# Editing an antibody Fv against a Blautia DUF2019 protein

The target, a DUF2019 domain-containing protein from Blautia: MKSSSRELDDKFLSSGQENIRLAIALERFFELCPQDGALYGQYRDYLKKRFRPAMEKLIRARETENVKVLFGLAEVTSVQMDELLALAQKYGNTECVLWLLSKKEEQFGFGGKDMEL

The starting antibody: VH: QVQLVQSGAEVKKPGSSVKVSCKASGGIFSDHPIGWVRQAPGQGLEWMGVISLLLGSTDYPQRFQGRVTITADESTATAYMELRSLRSDDTAVYYCARERLGASPSGIMLYWGQGTLVTVSS VL: DIQMTQSPSSLSASVGDRVTITCRASDMIKNLLNWYQHKPGEAPKLLIYSASKLHTGVPSRFSGSGSGTDFTLTINNLQPEDFATYYCQQRYSRTTSFGGGTKVEIK

Predicted structure:
């Protein structure tokens, strides 16, 4: 017999439908921690591979806590940062815009070419 | 902006049924399970069930099995809760709630409708 | 099914007080517990999820603690807008359930 979490994990691993896989990952990953071993790594790697669509769904849905978690797992480039800012602006997610701006300053600093927007 | 707008108040006789609607706006409707919670006068919150559109599944507490049906229409972004064989103790405010992003119900109810008063009286 | 017992059922406190509300589960639920605030004429509002995680936009004077079966919601520096009924909710089982509520009245 399988628990509902095990059924979701099995469906994530076997499904050929990327929209189903993404939805499961965006639910299950944030319930796991690194001590959950290979399963945690599989969800983490999937969300990193699907980073833009994952972030877009979280930003659009106003799930800002999970935006921060997923952001912290990726090594976000300056270009990707600007893409995330554009997504947050597109969906009117002001809280996310402000948070992303603070992370941009923290990670890439003030001034220089990064500030030539 | 996420908004859940429910249908208006209803007065029903015992033995009849009621179907409350919940129209969601903001975001992709099928990305979020929709749960239903009621509150009878002077009582606490009582969970009635949930629908996950992506997987096409529903879950209900045992006490409501057979009496409640939760459905959804993706084309109109509307969820419905139907409660049958109404009794006077079904008088309550009925809420719909949109859960966090996910394929299956998490139970974390982020956005709530305004509530629908259903009065059951003879 | 998992029963959630809240205490006290009601309390009175003054602005600026620290209040503590407890919730006990009939079975082990790990940290899978939420807290909601419900004011008359409004829909319930999520405050805390997973026992201690503050939902976005909720004032930091709210905090949650506990795991297993015993959980606590603490409100520091009670404000006039905090008078409400507070509910815990377990989400460990498929059939989630709420506590009976705690009404906080401000003098």

Binder residues are marked HC (heavy chain) or LC (light chain) and numbered sequentially along each chain; unmarked residues are the target's. All structures and outcomes here are computed, and none is measured.

The site is mostly helical. Initially, HC Ala103 and HC Ser104 hydrogen-bond to Glu27, HC Leu101 rests against Leu58, and HC Asp31 forms a salt bridge with Lys57. Each candidate is compared with the parent sequence, the best design so far.

1. Q: Does HC L101W + HC L110D enhance binding? A: No, predicted binding is about the same, so the parent sequence stays. HC Trp101 keeps leucine's contacts with Leu26 and Leu58, but trades Lys57 and a backbone hydrogen bond to Glu63 for packing against Glu27 and Glu63. HC Asp110 makes no lasting contact. The pose shifts, and new LC contacts may offset the loss of backbone bonds to Glu27.

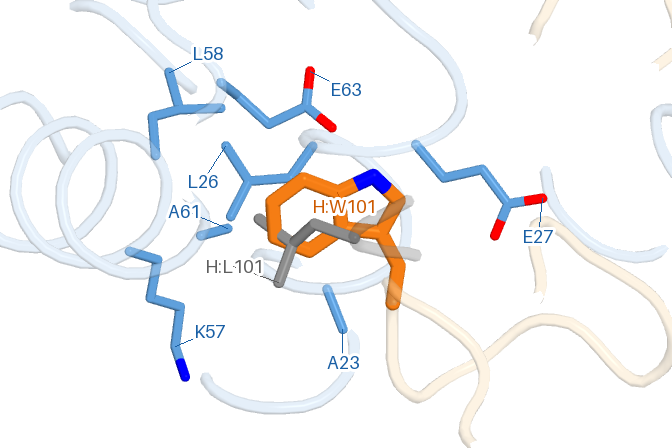
HC L101W near Leu26, Glu27, Leu58 and Glu63, with the old side chain gray, the new orange and target residues blue. These views use one predicted model apiece and draw its polar contacts as dashes; the text counts only contacts that most of the models share.

2. Q: Would HC H32Y + HC L55V + HC S104L lose grip on the target? A: Yes, its predicted grip loosens. In the parent sequence, HC His32 grazes Ala61, HC Leu55 meets Lys11, and HC Ser104 bonds to Glu27. Leucine's side chain cannot hydrogen-bond, a possible cause, though no reliable pose emerges.

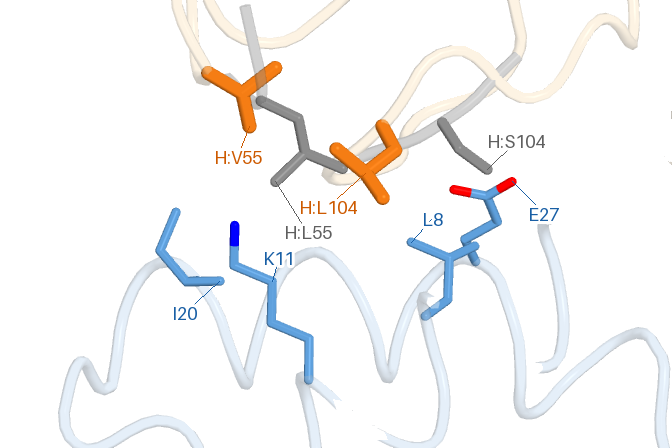
HC S104L + HC L55V near Leu8, Lys11 and Glu27.

3. Q: Should HC L101I + HC G102L + HC L110F bind worse than the parent sequence? A: Yes, it is predicted to bind worse. HC Leu101 fits against Leu26, Lys57 and Leu58, while the other two only brush the target. Replacing HC Gly102 may crowd the loop near Ala23 and Glu27, but the new contacts are uncertain.

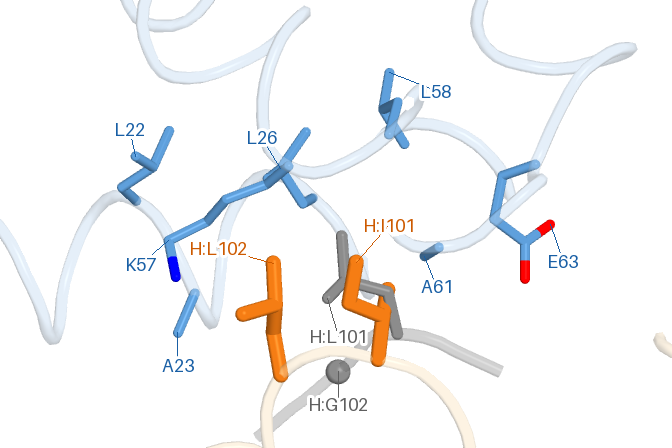
HC L101I + HC G102L near Ala23, Leu26 and Leu58.

4. Q: Does HC S57T + HC S104N enhance binding? A: Yes, predicted binding improves, and both edits carry forward. HC Asn104 retains serine's Leu8 contact and Glu27 hydrogen bonds and adds packing against Glu27, although HC Leu101 loses Leu26 and Lys57. HC position 57 has no lasting contact before or after, so the longer, still polar asparagine is the likelier contributor.

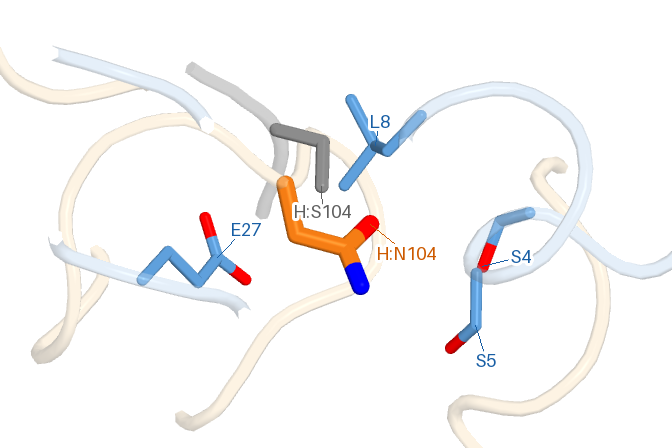
HC S104N near Ser4, Leu8 and Glu27.

5. Q: Would LC K53R + LC R94Y lose grip? A: Yes, its modelled grip loosens. LC Lys53 only skims Phe30, whereas LC Arg94 lies against Ser4 and forms a salt bridge with Glu7. Tyrosine removes that charge pairing, but without a dependable pose neither edit can be singled out.

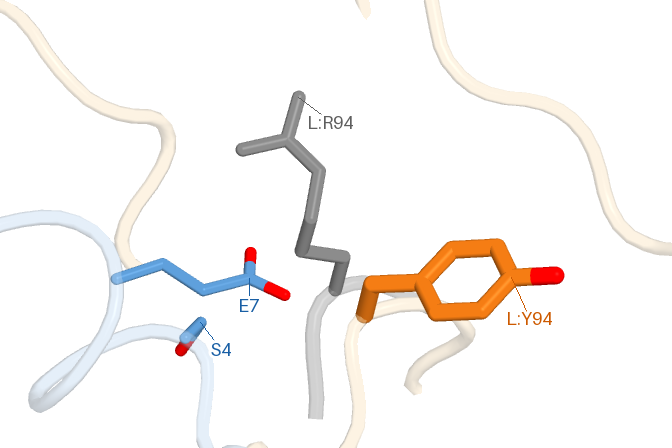
LC R94Y near Ser4 and Glu7, overlaid on the parent pose.

6. Q: Should HC G102R + HC N104L + LC R94S bind worse? A: Yes, far worse by prediction. The edits remove the side chains bonding to Glu27 and Glu7 and replace a flexible glycine with bulky arginine. Any of these could matter, and the new arrangement is unresolved.

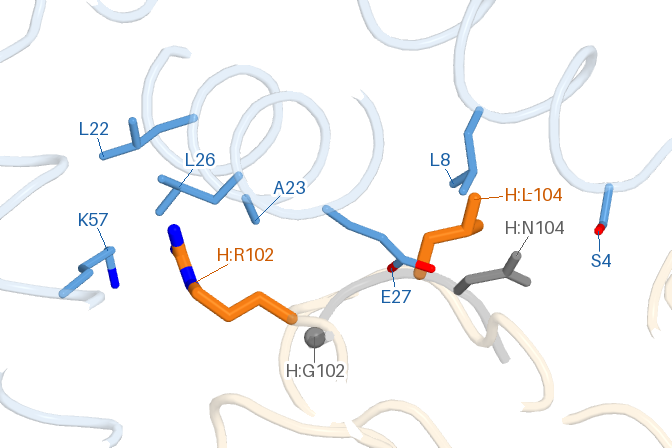
HC N104L + HC G102R near Leu8, Ala23 and Glu27, overlaid on the parent pose.

7. Q: Does HC I28R + LC T56A enhance binding? A: No, it reduces predicted binding. HC Ile28 leans on Arg60, while LC Thr56 has no stable contact. An arginine beside Arg60 may be repelled, though there is no trustworthy pose to show it.

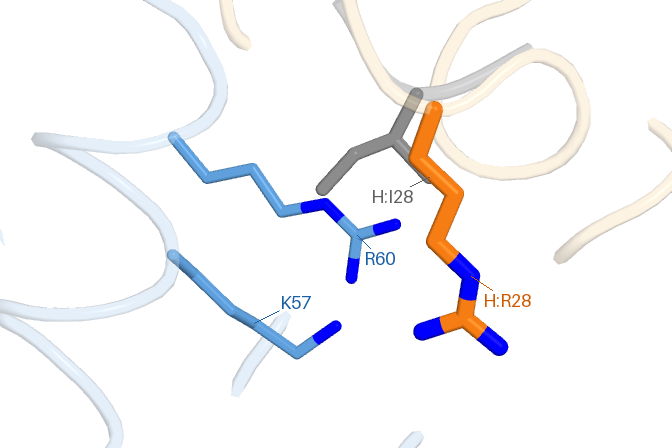
HC I28R near Lys57 and Arg60, overlaid on the parent pose.

8. Q: Would LC Y92R + LC S93T lose grip? A: Yes, its computed grip loosens greatly. LC Tyr92 sits against Ser3 and bonds backbone to backbone with Ser4, which LC Ser93 grazes. The candidate's placement is uncertain, but losing the ring may unsettle that pairing.

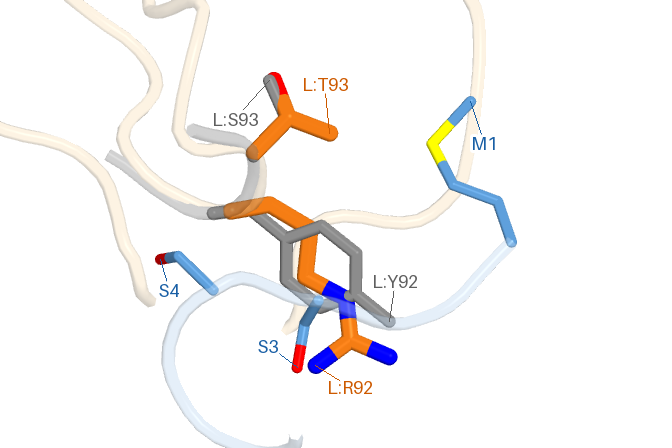
LC Y92R + LC S93T near Met1, Ser3 and Ser4, overlaid on the parent pose.

9. Q: Should LC Y92F + LC S93Q bind worse? A: Yes, weaker binding is expected. Keeping an aromatic ring is not enough here to give a clear pose at Ser3 and Ser4. The tyrosine hydroxyl, the small size of LC Ser93, or both may matter.

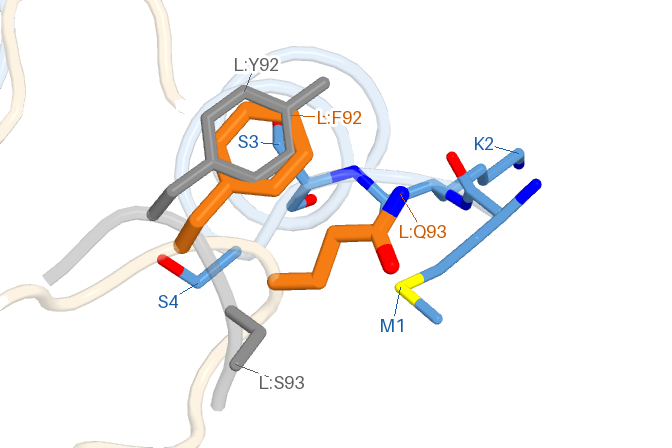
LC Y92F + LC S93Q near Met1 to Ser4, overlaid on the parent pose.

10. Q: Does HC L54P + HC L55Q + HC R98V enhance binding? A: No, predicted binding falls sharply. The leucines only brush Asn19, Ala23 and Leu8 in the parent sequence, and HC Arg98 has no lasting contact, so contacts explain little. Altered loop shape, perhaps from proline, could be why no firm pose appears.

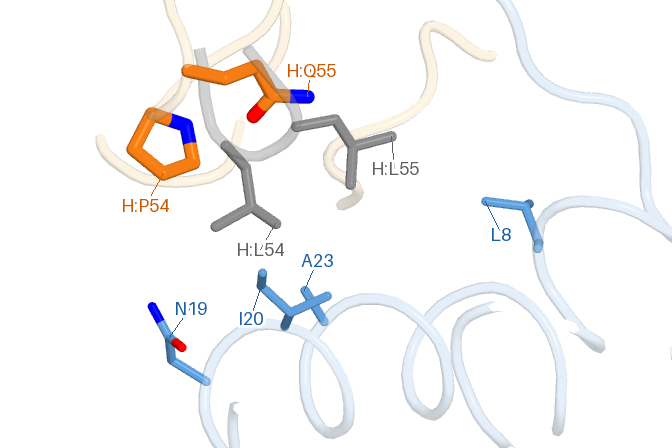
HC L54P + HC L55Q near Leu8, Asn19, Ile20 and Ala23.

11. Q: Would HC H32Y + HC E99Y + LC R94Y lose grip? A: No, its predicted grip tightens greatly, and all three edits carry forward. HC Tyr32 grazes Ala61 as histidine does. LC Tyr94 still packs against Ser4 and Glu7, with a hydrogen bond replacing the salt bridge. HC Tyr99 has no stable contact, but it removes a negative charge near Glu27. Relieved repulsion is a plausible explanation, since the other two edits also occur in weaker candidates, though no candidate isolates it.

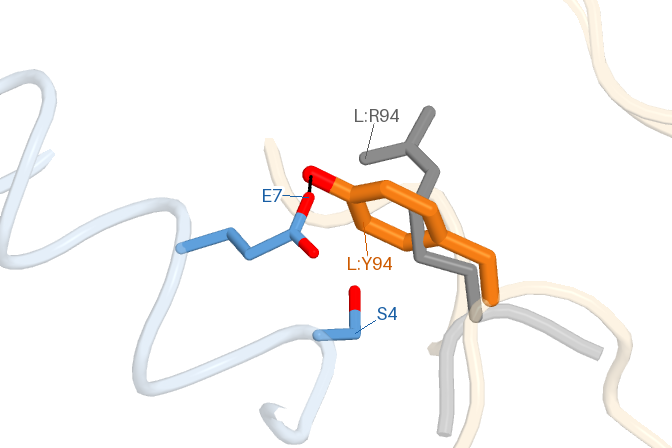
LC R94Y near Ser4 and Glu7.

12. Q: Should HC A103T + LC Y94D bind worse? A: No, it is predicted to bind about the same, and the parent sequence stays. HC Thr103 keeps the backbone bond to Glu27 and adds a side-chain bond. LC Asp94 bonds to Ser4 but gives up tyrosine's packing and puts like charge near Glu7, while HC Leu54 loses Ala23. Gains and losses may cancel.

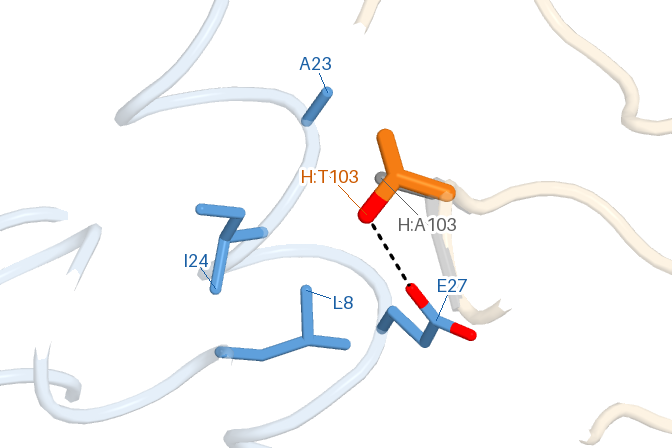
HC A103T near Ala23, Ile24 and Glu27.

13. Q: Does HC L54V + HC R100F + HC S106T enhance binding? A: No, modelled binding is much weaker. In the parent sequence, HC Leu54 covers Ile20 and Ala23, HC Arg100 forms a salt bridge with Glu63, and HC Ser106 skims Ser4. The new contacts are unknown, but the lost charge and valine's shorter reach may both cost.

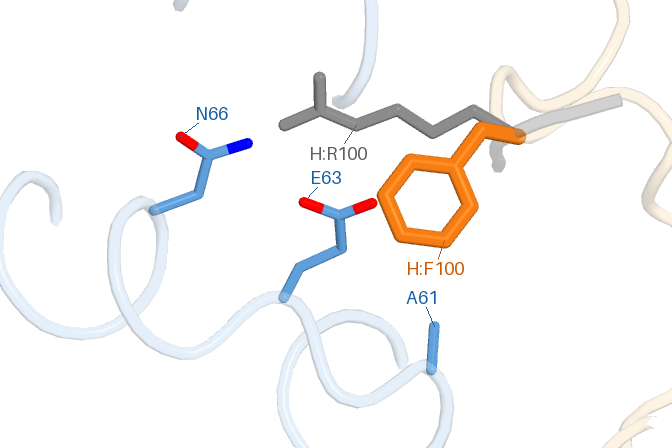
HC R100F near Ala61, Glu63 and Asn66, overlaid on the parent pose.

14. Q: Would HC I28V + HC R100W lose grip? A: Yes, its predicted grip is far looser. Valine offers Arg60 less surface than isoleucine, and tryptophan cannot form the Glu63 salt bridge. No reliable pose results, but a second large loss on replacing HC Arg100 suggests that the bridge matters.

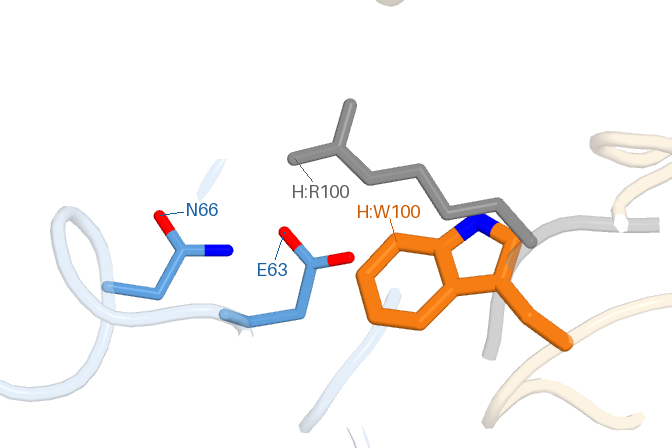
HC R100W near Glu63 and Asn66.

15. Q: Should HC G27K + HC S106P bind worse? A: Yes, it is expected to bind far worse. HC Gly27 and HC Ser106 only graze Arg60 and Ser4, respectively, and the new pose is uncertain, so contacts do not account for this. Losing glycine or adding proline may restrict the loops' shapes.

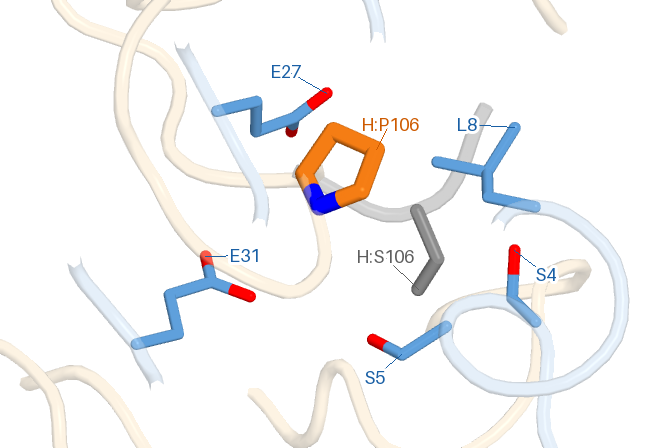
HC S106P near Ser4, Glu27 and Glu31, overlaid on the parent pose.

The best design is candidate 11, which carries HC H32Y + HC S57T + HC E99Y + HC S104N + LC R94Y. Its interface is confidently modelled, and it is predicted to bind far better than the start.

Its sequence: VH: QVQLVQSGAEVKKPGSSVKVSCKASGGIFSDYPIGWVRQAPGQGLEWMGVISLLLGTTDYPQRFQGRVTITADESTATAYMELRSLRSDDTAVYYCARYRLGANPSGIMLYWGQGTLVTVSS VL: DIQMTQSPSSLSASVGDRVTITCRASDMIKNLLNWYQHKPGEAPKLLIYSASKLHTGVPSRFSGSGSGTDFTLTINNLQPEDFATYYCQQRYSYTTSFGGGTKVEIK

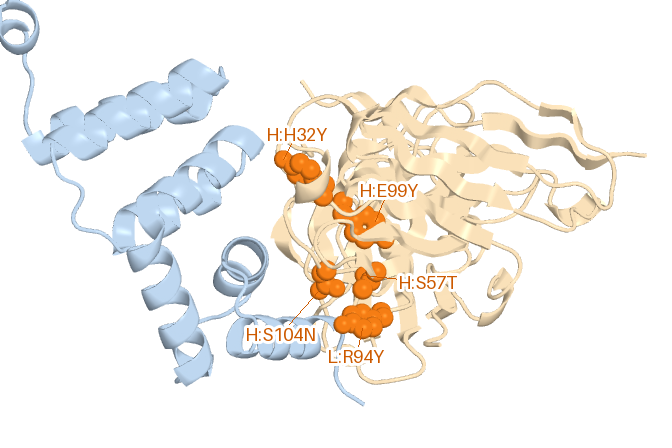
The final complex, with the target pale blue, the binder pale orange and side chains changed from the start as orange spheres.

The predictions favor a binder that meets this target's glutamates with positive charges and hydrogen-bond donors. LC Arg91 pairs with Glu27 and Glu31, HC Arg100 pairs with Glu63, and the backbones of HC Ala103 and HC Asn104 bond to Glu27. A compact polar side chain suits HC position 104, where asparagine also reaches Ser4 and Leu8. LC Tyr92 and LC Tyr94 hold Ser3, Ser4 and Glu7, although LC position 94 appears more tolerant of change.

Around this polar center, the predictions favor aliphatic packing: HC Ile28 on Arg60, HC Leu54 on Ile20 and Ala23, HC Leu55 on Lys11, and HC Leu101 on Ala61 and Glu63. HC Asp31 supplies an acidic partner for Lys57.

They disfavor an acid at HC position 99, aromatics at HC position 100, bulk at HC position 102, leucine at HC position 104, arginine facing Arg60, proline at HC positions 54 and 106, and replacing LC Tyr92 and LC Ser93 together. Each of these cautions is inferred from edits made in combination.